Replacements in an antibody Fv against a Myxococcia MoaD/ThiS family protein

Target, a MoaD/ThiS family protein from Myxococcia: MKIKVRLFGAFRNYGNGSLLEVELDPGATVAALREALRVHVKEPRLLSDSAFADETAVLIDAQVLRDGTTVAVLPPVCGG

Starting Fv (VH and VL, each numbered sequentially; residues without a chain label are the target's): VH: EVQLVQSGAEVKKPGESLNISCKASGYSFTSSWIAWVRQLPGKGLEWMGIIYPGNSGTRYSPSFQGQVTISADKSISTAYLQWRSLKASDSAVYYCARFRMRLLSFDLWGRGTLVTVSS VL: QSVLTQPPSVSGAPGQRVTISCAGSSSNIGGFNFYYWYQQLPGTAPKLLIYGNSYRDSGVPDRFSGSKSGTSASLAITGLQAEDEADYYCQSVEYYSGLVIVFGTGTKVTVL

Co-folded model of the target and the binder:
Amino acid sequence: MKIKVRLFGAFRNYGNGSLLEVELDPGATVAALREALRVHVKEPRLLSDSAFADETAVLIDAQVLRDGTTVAVLPPVCGG
Amino acid sequence: EVQLVQSGAEVKKPGESLNISCKASGYSFTSSWIAWVRQLPGKGLEWMGIIYPGNSGTRYSPSFQGQVTISADKSISTAYLQWRSLKASDSAVYYCARFRMRLLSFDLWGRGTLVTVSS
Amino acid sequence: QSVLTQPPSVSGAPGQRVTISCAGSSSNIGGFNFYYWYQQLPGTAPKLLIYGNSYRDSGVPDRFSGSKSGTSASLAITGLQAEDEADYYCQSVEYYSGLVIVFGTGTKVTVL
């Protein structure tokens, strides 16, 4: 299952731009995505306090992700 | 016990300064935002601004930019709302509230501080 | 500043259903846009009811429900009880180039 991740503010990686693709097991939750992102972001300690969202809703950790979904990850600090 | 404890009611005159406080207990002060919300008599809630005590990052509502100062002291888990010079129109209840960035919501509120400014 | 408009008041008898609307303009909806609901009992601080459009906060009875359609949101209270008499506020959060928080104008619910 592939999830497209839009990174904001402090989570942007050098040379990576704002969009990332993460592979997860089928049926994975937002909690699994939050954990998987730790190796992909600049300040992984901020992930525990970050909002995960799609176009329509804030996503809670128990929520099951759908293949090909785009998820925005919003850190507690909005950059500049 | 998880709570926000606000300083007591204030009676002031126009032109006086004021600093009201919001002390957090029962959770990690540096891991959540603290916001200030004004409620004018008989009116609704107005977001004034917000601070992230972990790095002191602060953001103001455009309506309150330059009107007040929001700060935090990590050593005593306390956030502050400060006026240099009060106006009669500042008479209101002021709430502090914890904003959980994770869910983008205010899940914990102080009891409010009544500020009365009259000549 | 953006405004979220709510009816000033609604009323119902015990056991009835009431609905509170929350309507914004398109300028309030730039970027990511989510709706929240708070209950303020007389003489007390607000309390979170609904977050992320439709999720109930811990301990909130399931007779409270939130929904969103386009640029408006709705809170429904079924099985209305005397203890539900309070002011109710919607709130939006926008996160485009920065965090923006807007509260609705508020609705008084009266239980007859």

Every structure and binding effect described here comes from computation rather than experiment.

1. The first variant changes VL phenylalanine 34 to threonine and VL asparagine 53 to valine. In the starting baseline, the ring lies against target Ala53, Thr56, Ala57 and Val58, and the asparagine hydrogen-bonds to the Thr56 backbone. The pair is flagged as probably leaving predicted affinity unchanged, and is not kept. Both new residues touch Ala57, and the threonine bonds to the Val58 backbone, perhaps offsetting the lost contacts.

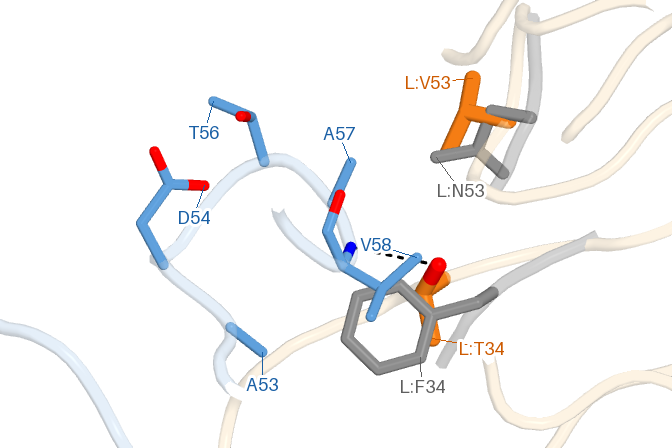
VL phenylalanine 34 to threonine and asparagine 53 to valine near Thr56, Ala57 and Val58, with old side chains gray, new ones orange and target residues blue. Throughout, dashed lines are the polar contacts of just the one model drawn; a bond that most other predictions lack is treated as absent in the text.

2. This variant combines VH leucine 103 to tryptophan, VL phenylalanine 32 to leucine and VL tyrosine 96 to histidine. VH Leu103 grazes Val58 and Ile60, VL Phe32 rests on Asp54 and Ala72, and VL Tyr96 has no stable partner. The prediction is affinity-neutral, so the baseline stands. The tryptophan meets Ile60 and the new leucine Glu55, apparently an even exchange.

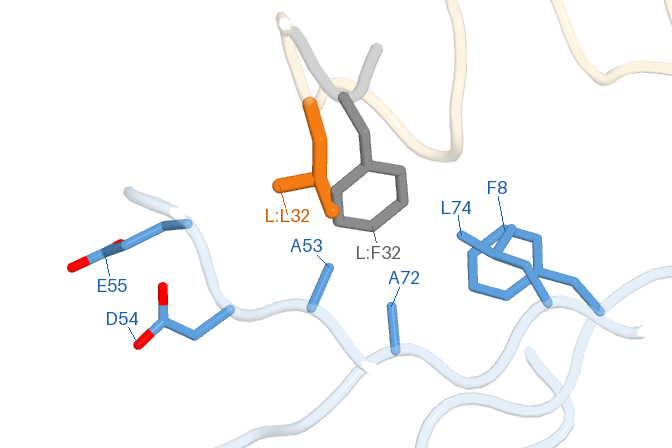
VL phenylalanine 32 to leucine, with Asp54, Glu55 and Ala72.

3. The replacements, all in VL, are tyrosine 36 to phenylalanine, tyrosine 51 to asparagine and tyrosine 96 to lysine. The first two tyrosines brush Val58 and Ile60, respectively. Computed binding is essentially unaltered, and none is retained. The pose shifts: VL Phe36 settles on Val58 and VL Asn33 reaches Asp54 and Glu55, which may balance VH contacts lost at Pro75 and Pro76.

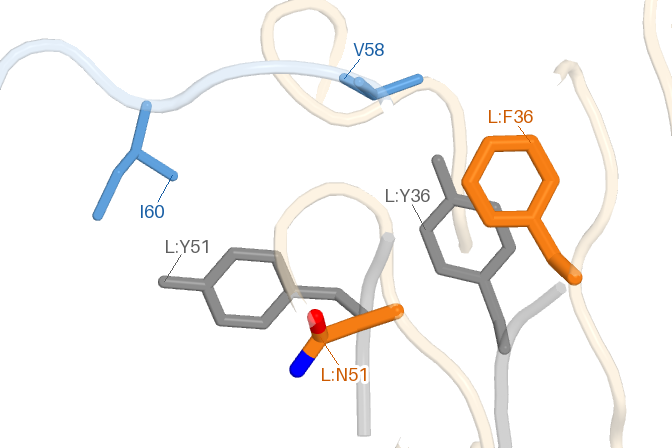
VL tyrosine 36 to phenylalanine and tyrosine 51 to asparagine, with Val58 and Ile60.

4. VH serine 31 to asparagine accompanies VL tyrosine 95 to methionine. The serine skims Asp49, while the tyrosine, in CDR-L3, contacts Leu74 and Cys78 and hydrogen-bonds to the Pro75 backbone. The prediction flags a possible affinity loss, and the baseline stays. No reliable pose emerges. Methionine cannot reproduce the tyrosine's ring or hydroxyl, a plausible cause, although neither replacement is isolated.

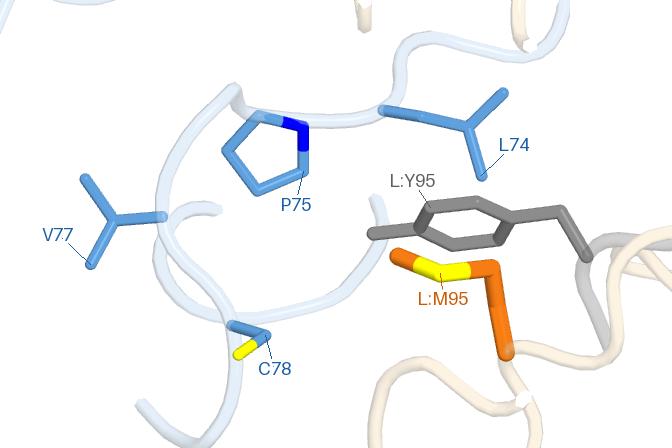
VL tyrosine 95 to methionine, with Leu74, Pro75 and Cys78.

5. This variant carries VH serine 31 to leucine, VH arginine 102 to phenylalanine and VL tyrosine 96 to valine. Only the arginine, in CDR-H3, is closely engaged: despite the like charge of nearby Arg34, it forms a salt bridge with Asp61 and bonds to the Ser48 and Asp49 backbones. The set is annotated as affinity-reducing in the model and dropped. Its placement is uncertain, but losing the arginine's polar contacts is a likely reason.

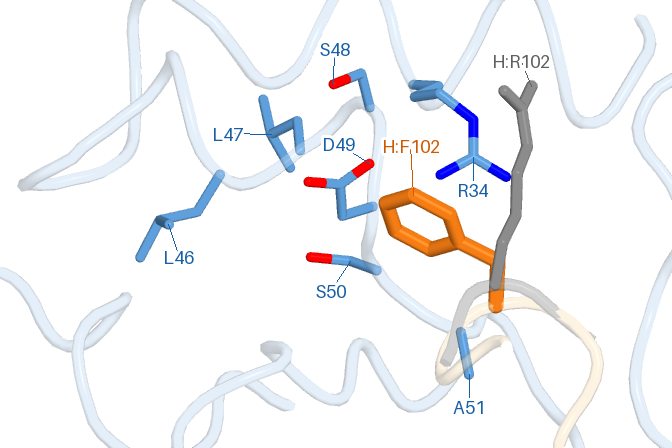
VH arginine 102 to phenylalanine, overlaid on the baseline pose, with Arg34, Ser48 and Asp49.

6. VL tyrosine 51 to methionine and VL tyrosine 95 to lysine alter a light contact with Ile60 and the closer ones with Leu74, Pro75 and Cys78. Computed binding is weaker, and neither is kept. The complex cannot be modelled with confidence. Because variant 3 tolerates losing VL Tyr51, suspicion falls mainly on VL position 95.

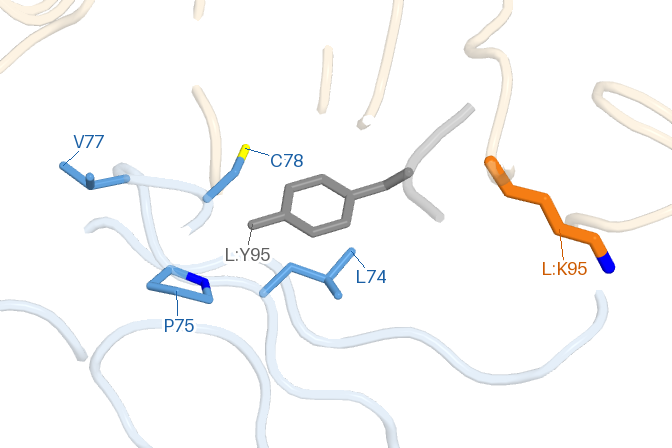
VL tyrosine 95 to lysine, overlaid on the baseline pose, with Leu74, Pro75 and Cys78.

7. VL phenylalanine 32 to leucine is paired with VL glycine 52 to methionine. The ring sits on Asp54 and Ala72, and the glycine just reaches Ala57 and Val58. A possible loss of predicted affinity is flagged, leaving the baseline in place. There is no dependable pose. The same leucine is tolerated in variant 2, suggesting that VL position 52 lacks room for methionine.

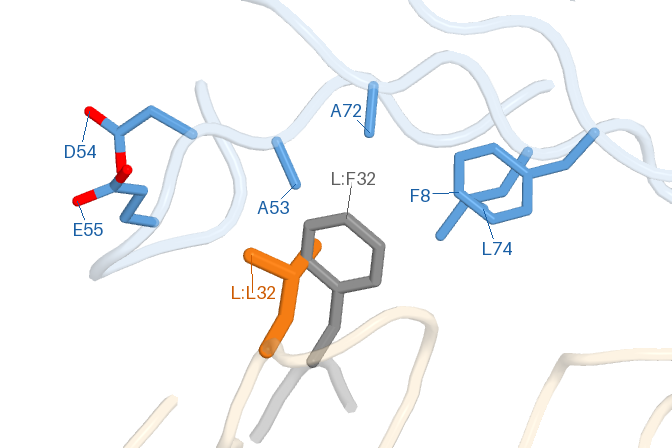
VL phenylalanine 32 to leucine, with Asp54, Ala72 and Leu74.

8. Here VL tyrosine 51 to phenylalanine, at the edge of Ile60, joins VL tyrosine 95 to asparagine, beside Leu74, Pro75 and Cys78. The pair is predicted to be affinity-reducing and is discarded. Its binding geometry is unresolved. Asparagine can donate a hydrogen bond but probably lacks the tyrosine's reach and packing surface.

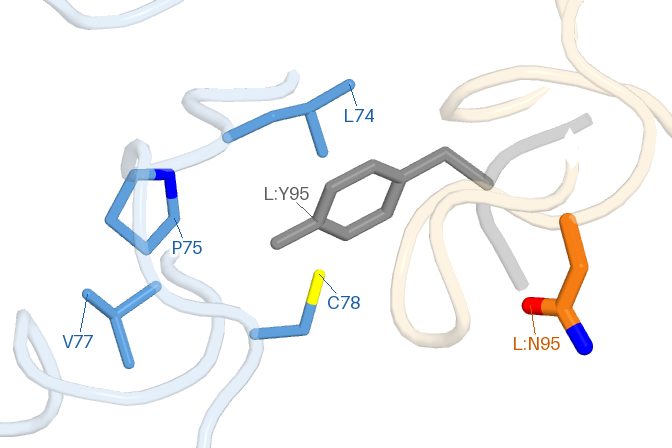
VL tyrosine 95 to asparagine, overlaid on the baseline pose, with Leu74, Pro75 and Cys78.

9. VH arginine 102 to asparagine alone replaces the partner of Ser48, Asp49 and Asp61. Binding is computed to be weaker, so the arginine stays. Although no trustworthy pose results, the effect belongs to this position. Together with variant 5, it suggests that a long, positive side chain is needed to reach Asp61.

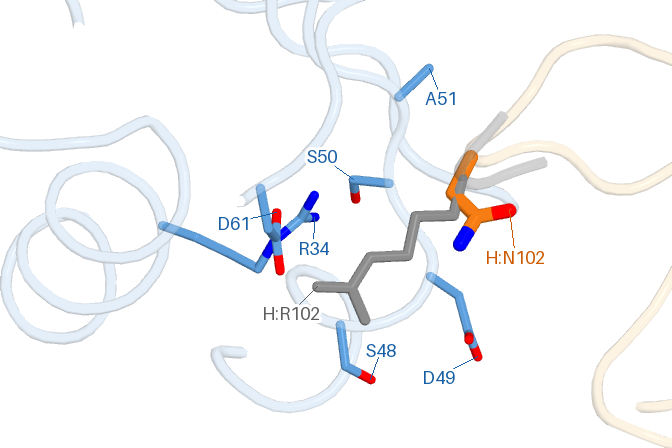
VH arginine 102 to asparagine, with Ser48, Asp49 and Asp61.

10. VH methionine 101 to tryptophan changes a CDR-H3 residue lying on Leu74, Pro75 and Pro76. The prediction flags a possible affinity gain, and this variant becomes the baseline. The indole covers Pro75, Pro76 and Val77, and VL Tyr95 trades Cys78 for Val77. A broad aromatic face suits proline rings, which presumably outweighs the Pro76 contacts lost by VH Trp33 and VH Tyr52.

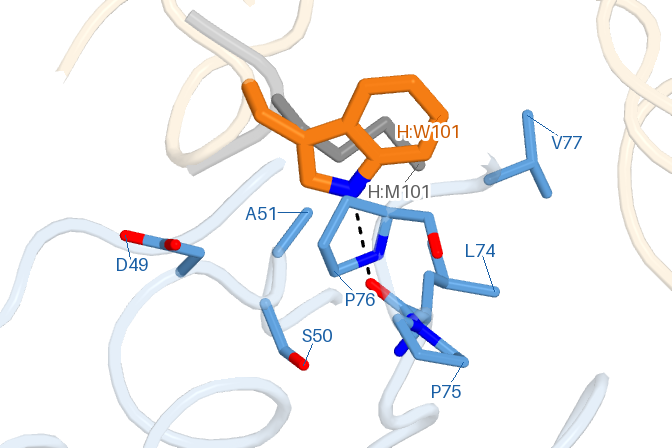
VH methionine 101 to tryptophan, with Leu74, Pro75, Pro76 and Val77.

11. The replacements are VH threonine 58 to valine, VH leucine 104 to serine and VL tyrosine 95 to phenylalanine. The threonine shares a backbone hydrogen bond with Gly80, the leucine covers Ala51, and the tyrosine engages Leu74, Val77 and the Pro75 backbone. The computed annotation is strongly affinity-reducing, and none is adopted. Without a credible pose, the missing tyrosine hydroxyl and the reduced nonpolar cover for Ala51 both remain candidate causes.

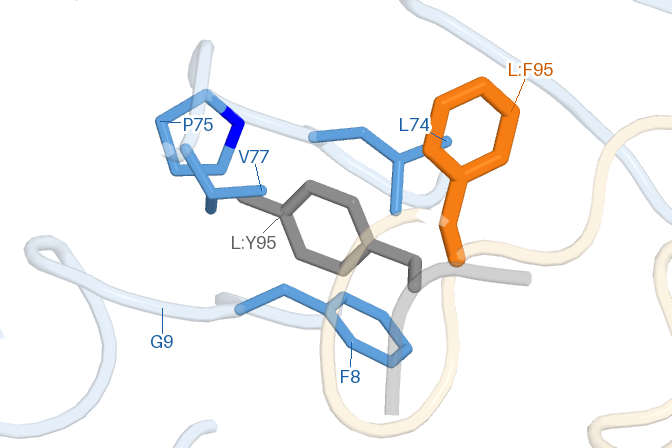
VL tyrosine 95 to phenylalanine, with Leu74, Pro75 and Val77.

12. In VL, phenylalanine 34 to leucine, tyrosine 55 to histidine and serine 97 to aspartate are combined. The phenylalanine contacts Ala53, Ala57 and Val58, the tyrosine bonds to Gln63, and the serine makes no lasting contact. Computed binding is much tighter, and all three enter the baseline. Leucine keeps the same partners, histidine bonds to the Val58 backbone and leans on Ile60, and aspartate remains unengaged. VL Tyr51 also gains Val58. A closer fit around that residue may be responsible, but no single replacement can be credited.

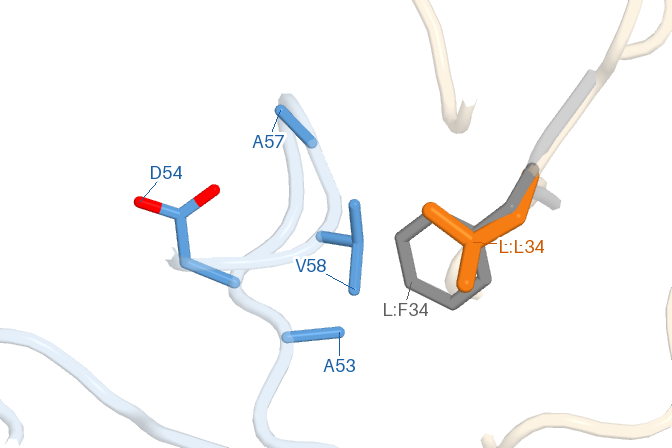
VL phenylalanine 34 to leucine, with Ala53, Ala57 and Val58.

13. VH tryptophan 33 to asparagine comes with VH threonine 58 to isoleucine. The tryptophan presses on Asp49 and Pro76, while the threonine now only grazes Cys78. The prediction flags a large affinity loss, and the baseline holds. Asparagine manages just a faint contact with Val77, and isoleucine makes a backbone hydrogen bond with Gly79. Losing the indole's packing is the likelier cause.

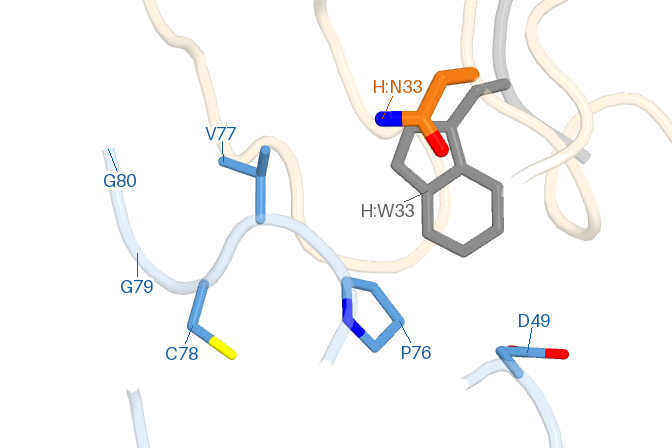
VH tryptophan 33 to asparagine, with Asp49, Pro76 and Val77.

14. VL tyrosine 96 to phenylalanine alters a residue in marginal contact with Arg12. It is modelled as affinity-neutral and is not kept. Phenylalanine finds no steady partner, consistent with variants 2 and 3 in suggesting that this side chain contributes little.

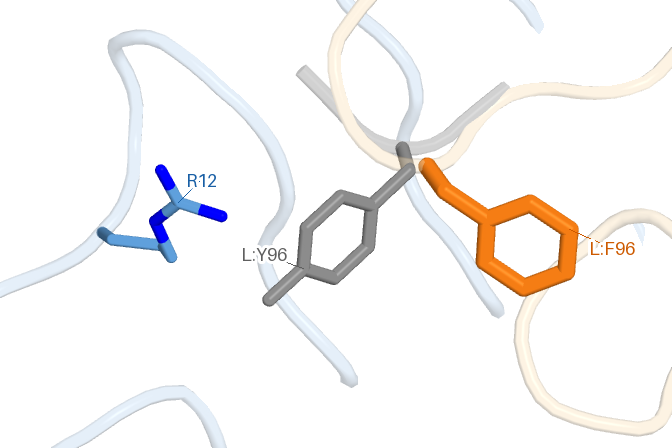
VL tyrosine 96 to phenylalanine, with Arg12.

15. VL serine 54 to isoleucine is combined with VL glycine 98 to aspartate. The serine has no persistent contact, and the glycine brushes Val77. Computed binding is tighter, and both join the baseline. The isoleucine and VL Asn53 now rest on Ala57, VH Leu103 meets Val58, and VH Arg59 bonds to the Val77 backbone. The aspartate stays peripheral, so added nonpolar packing is a plausible, though not isolated, explanation.

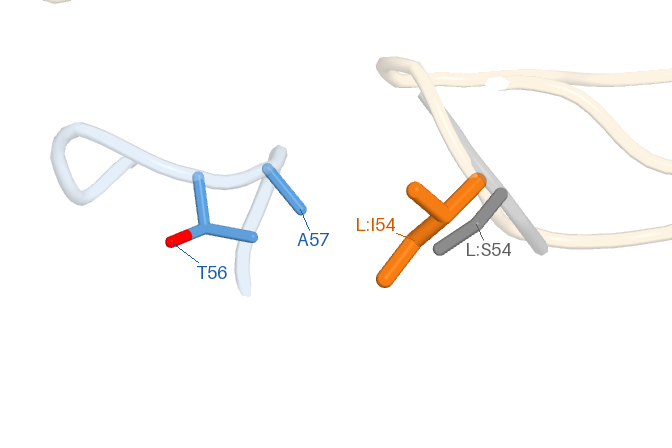
VL serine 54 to isoleucine, with Thr56 and Ala57.

16. VL leucine 99 to isoleucine reshapes a side chain that scarcely reaches Val77. It is flagged as making little difference to predicted affinity and is not retained. Isoleucine does lie against Val77, but the extra contact brings no evident benefit.

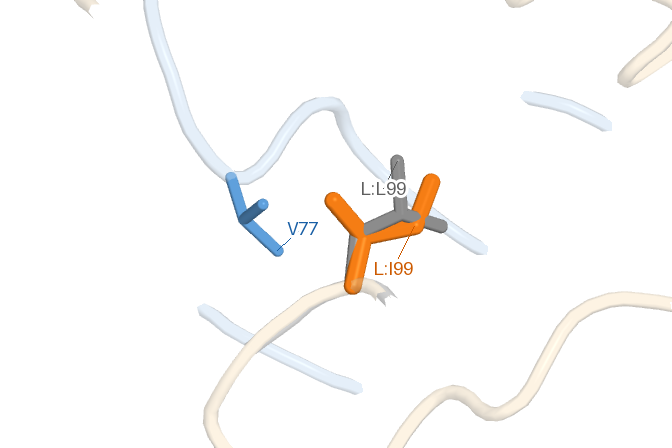
VL leucine 99 to isoleucine, with Val77.

The best design is variant 15, predicted to bind much more tightly than the start, with a confidently modelled interface. It carries VH Trp101 and, in VL, Leu34, Ile54, His55, Asp97 and Asp98.

Final Fv: VH: EVQLVQSGAEVKKPGESLNISCKASGYSFTSSWIAWVRQLPGKGLEWMGIIYPGNSGTRYSPSFQGQVTISADKSISTAYLQWRSLKASDSAVYYCARFRWRLLSFDLWGRGTLVTVSS VL: QSVLTQPPSVSGAPGQRVTISCAGSSSNIGGFNLYYWYQQLPGTAPKLLIYGNIHRDSGVPDRFSGSKSGTSASLAITGLQAEDEADYYCQSVEYYDDLVIVFGTGTKVTVL

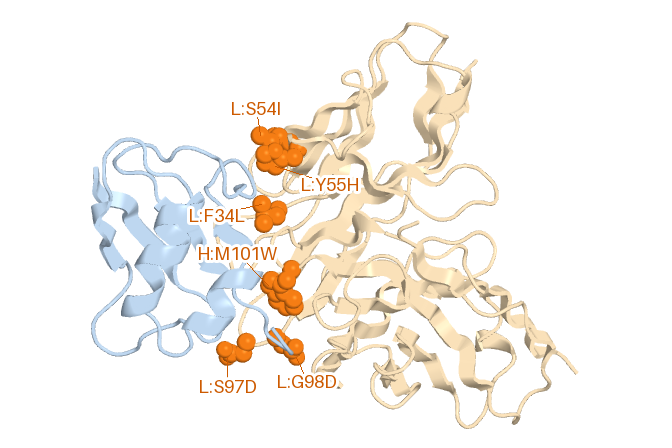
The final complex, with the target pale blue, the Fv pale orange and side chains that differ from the start as orange spheres.

The predictions favor large aromatic residues along the target's Leu74 to Gly80 segment: tryptophan at VH positions 33 and 101, and tyrosine at VL position 95, which both packs and bonds to the Pro75 backbone. They also favor arginine at VH position 102, linking Asp61 with the Ser48 and Asp49 backbones.

Around Ala57, Val58 and Ile60, the preferred combination is aliphatic residues at VL positions 34 and 54, with VL Gly52 and VL His55 bonding to the Val58 backbone. VH Leu104 covers Ala51, and VL Asp97 pairs with Arg12 in the final model, although neither is tested alone.

The clearest thing to avoid is replacing VH Arg102 with a neutral residue. On the less direct evidence of combined replacements, the predictions also disfavor replacing VL Tyr95, shrinking VH Trp33 or VH Leu104, and adding bulk at VL Gly52.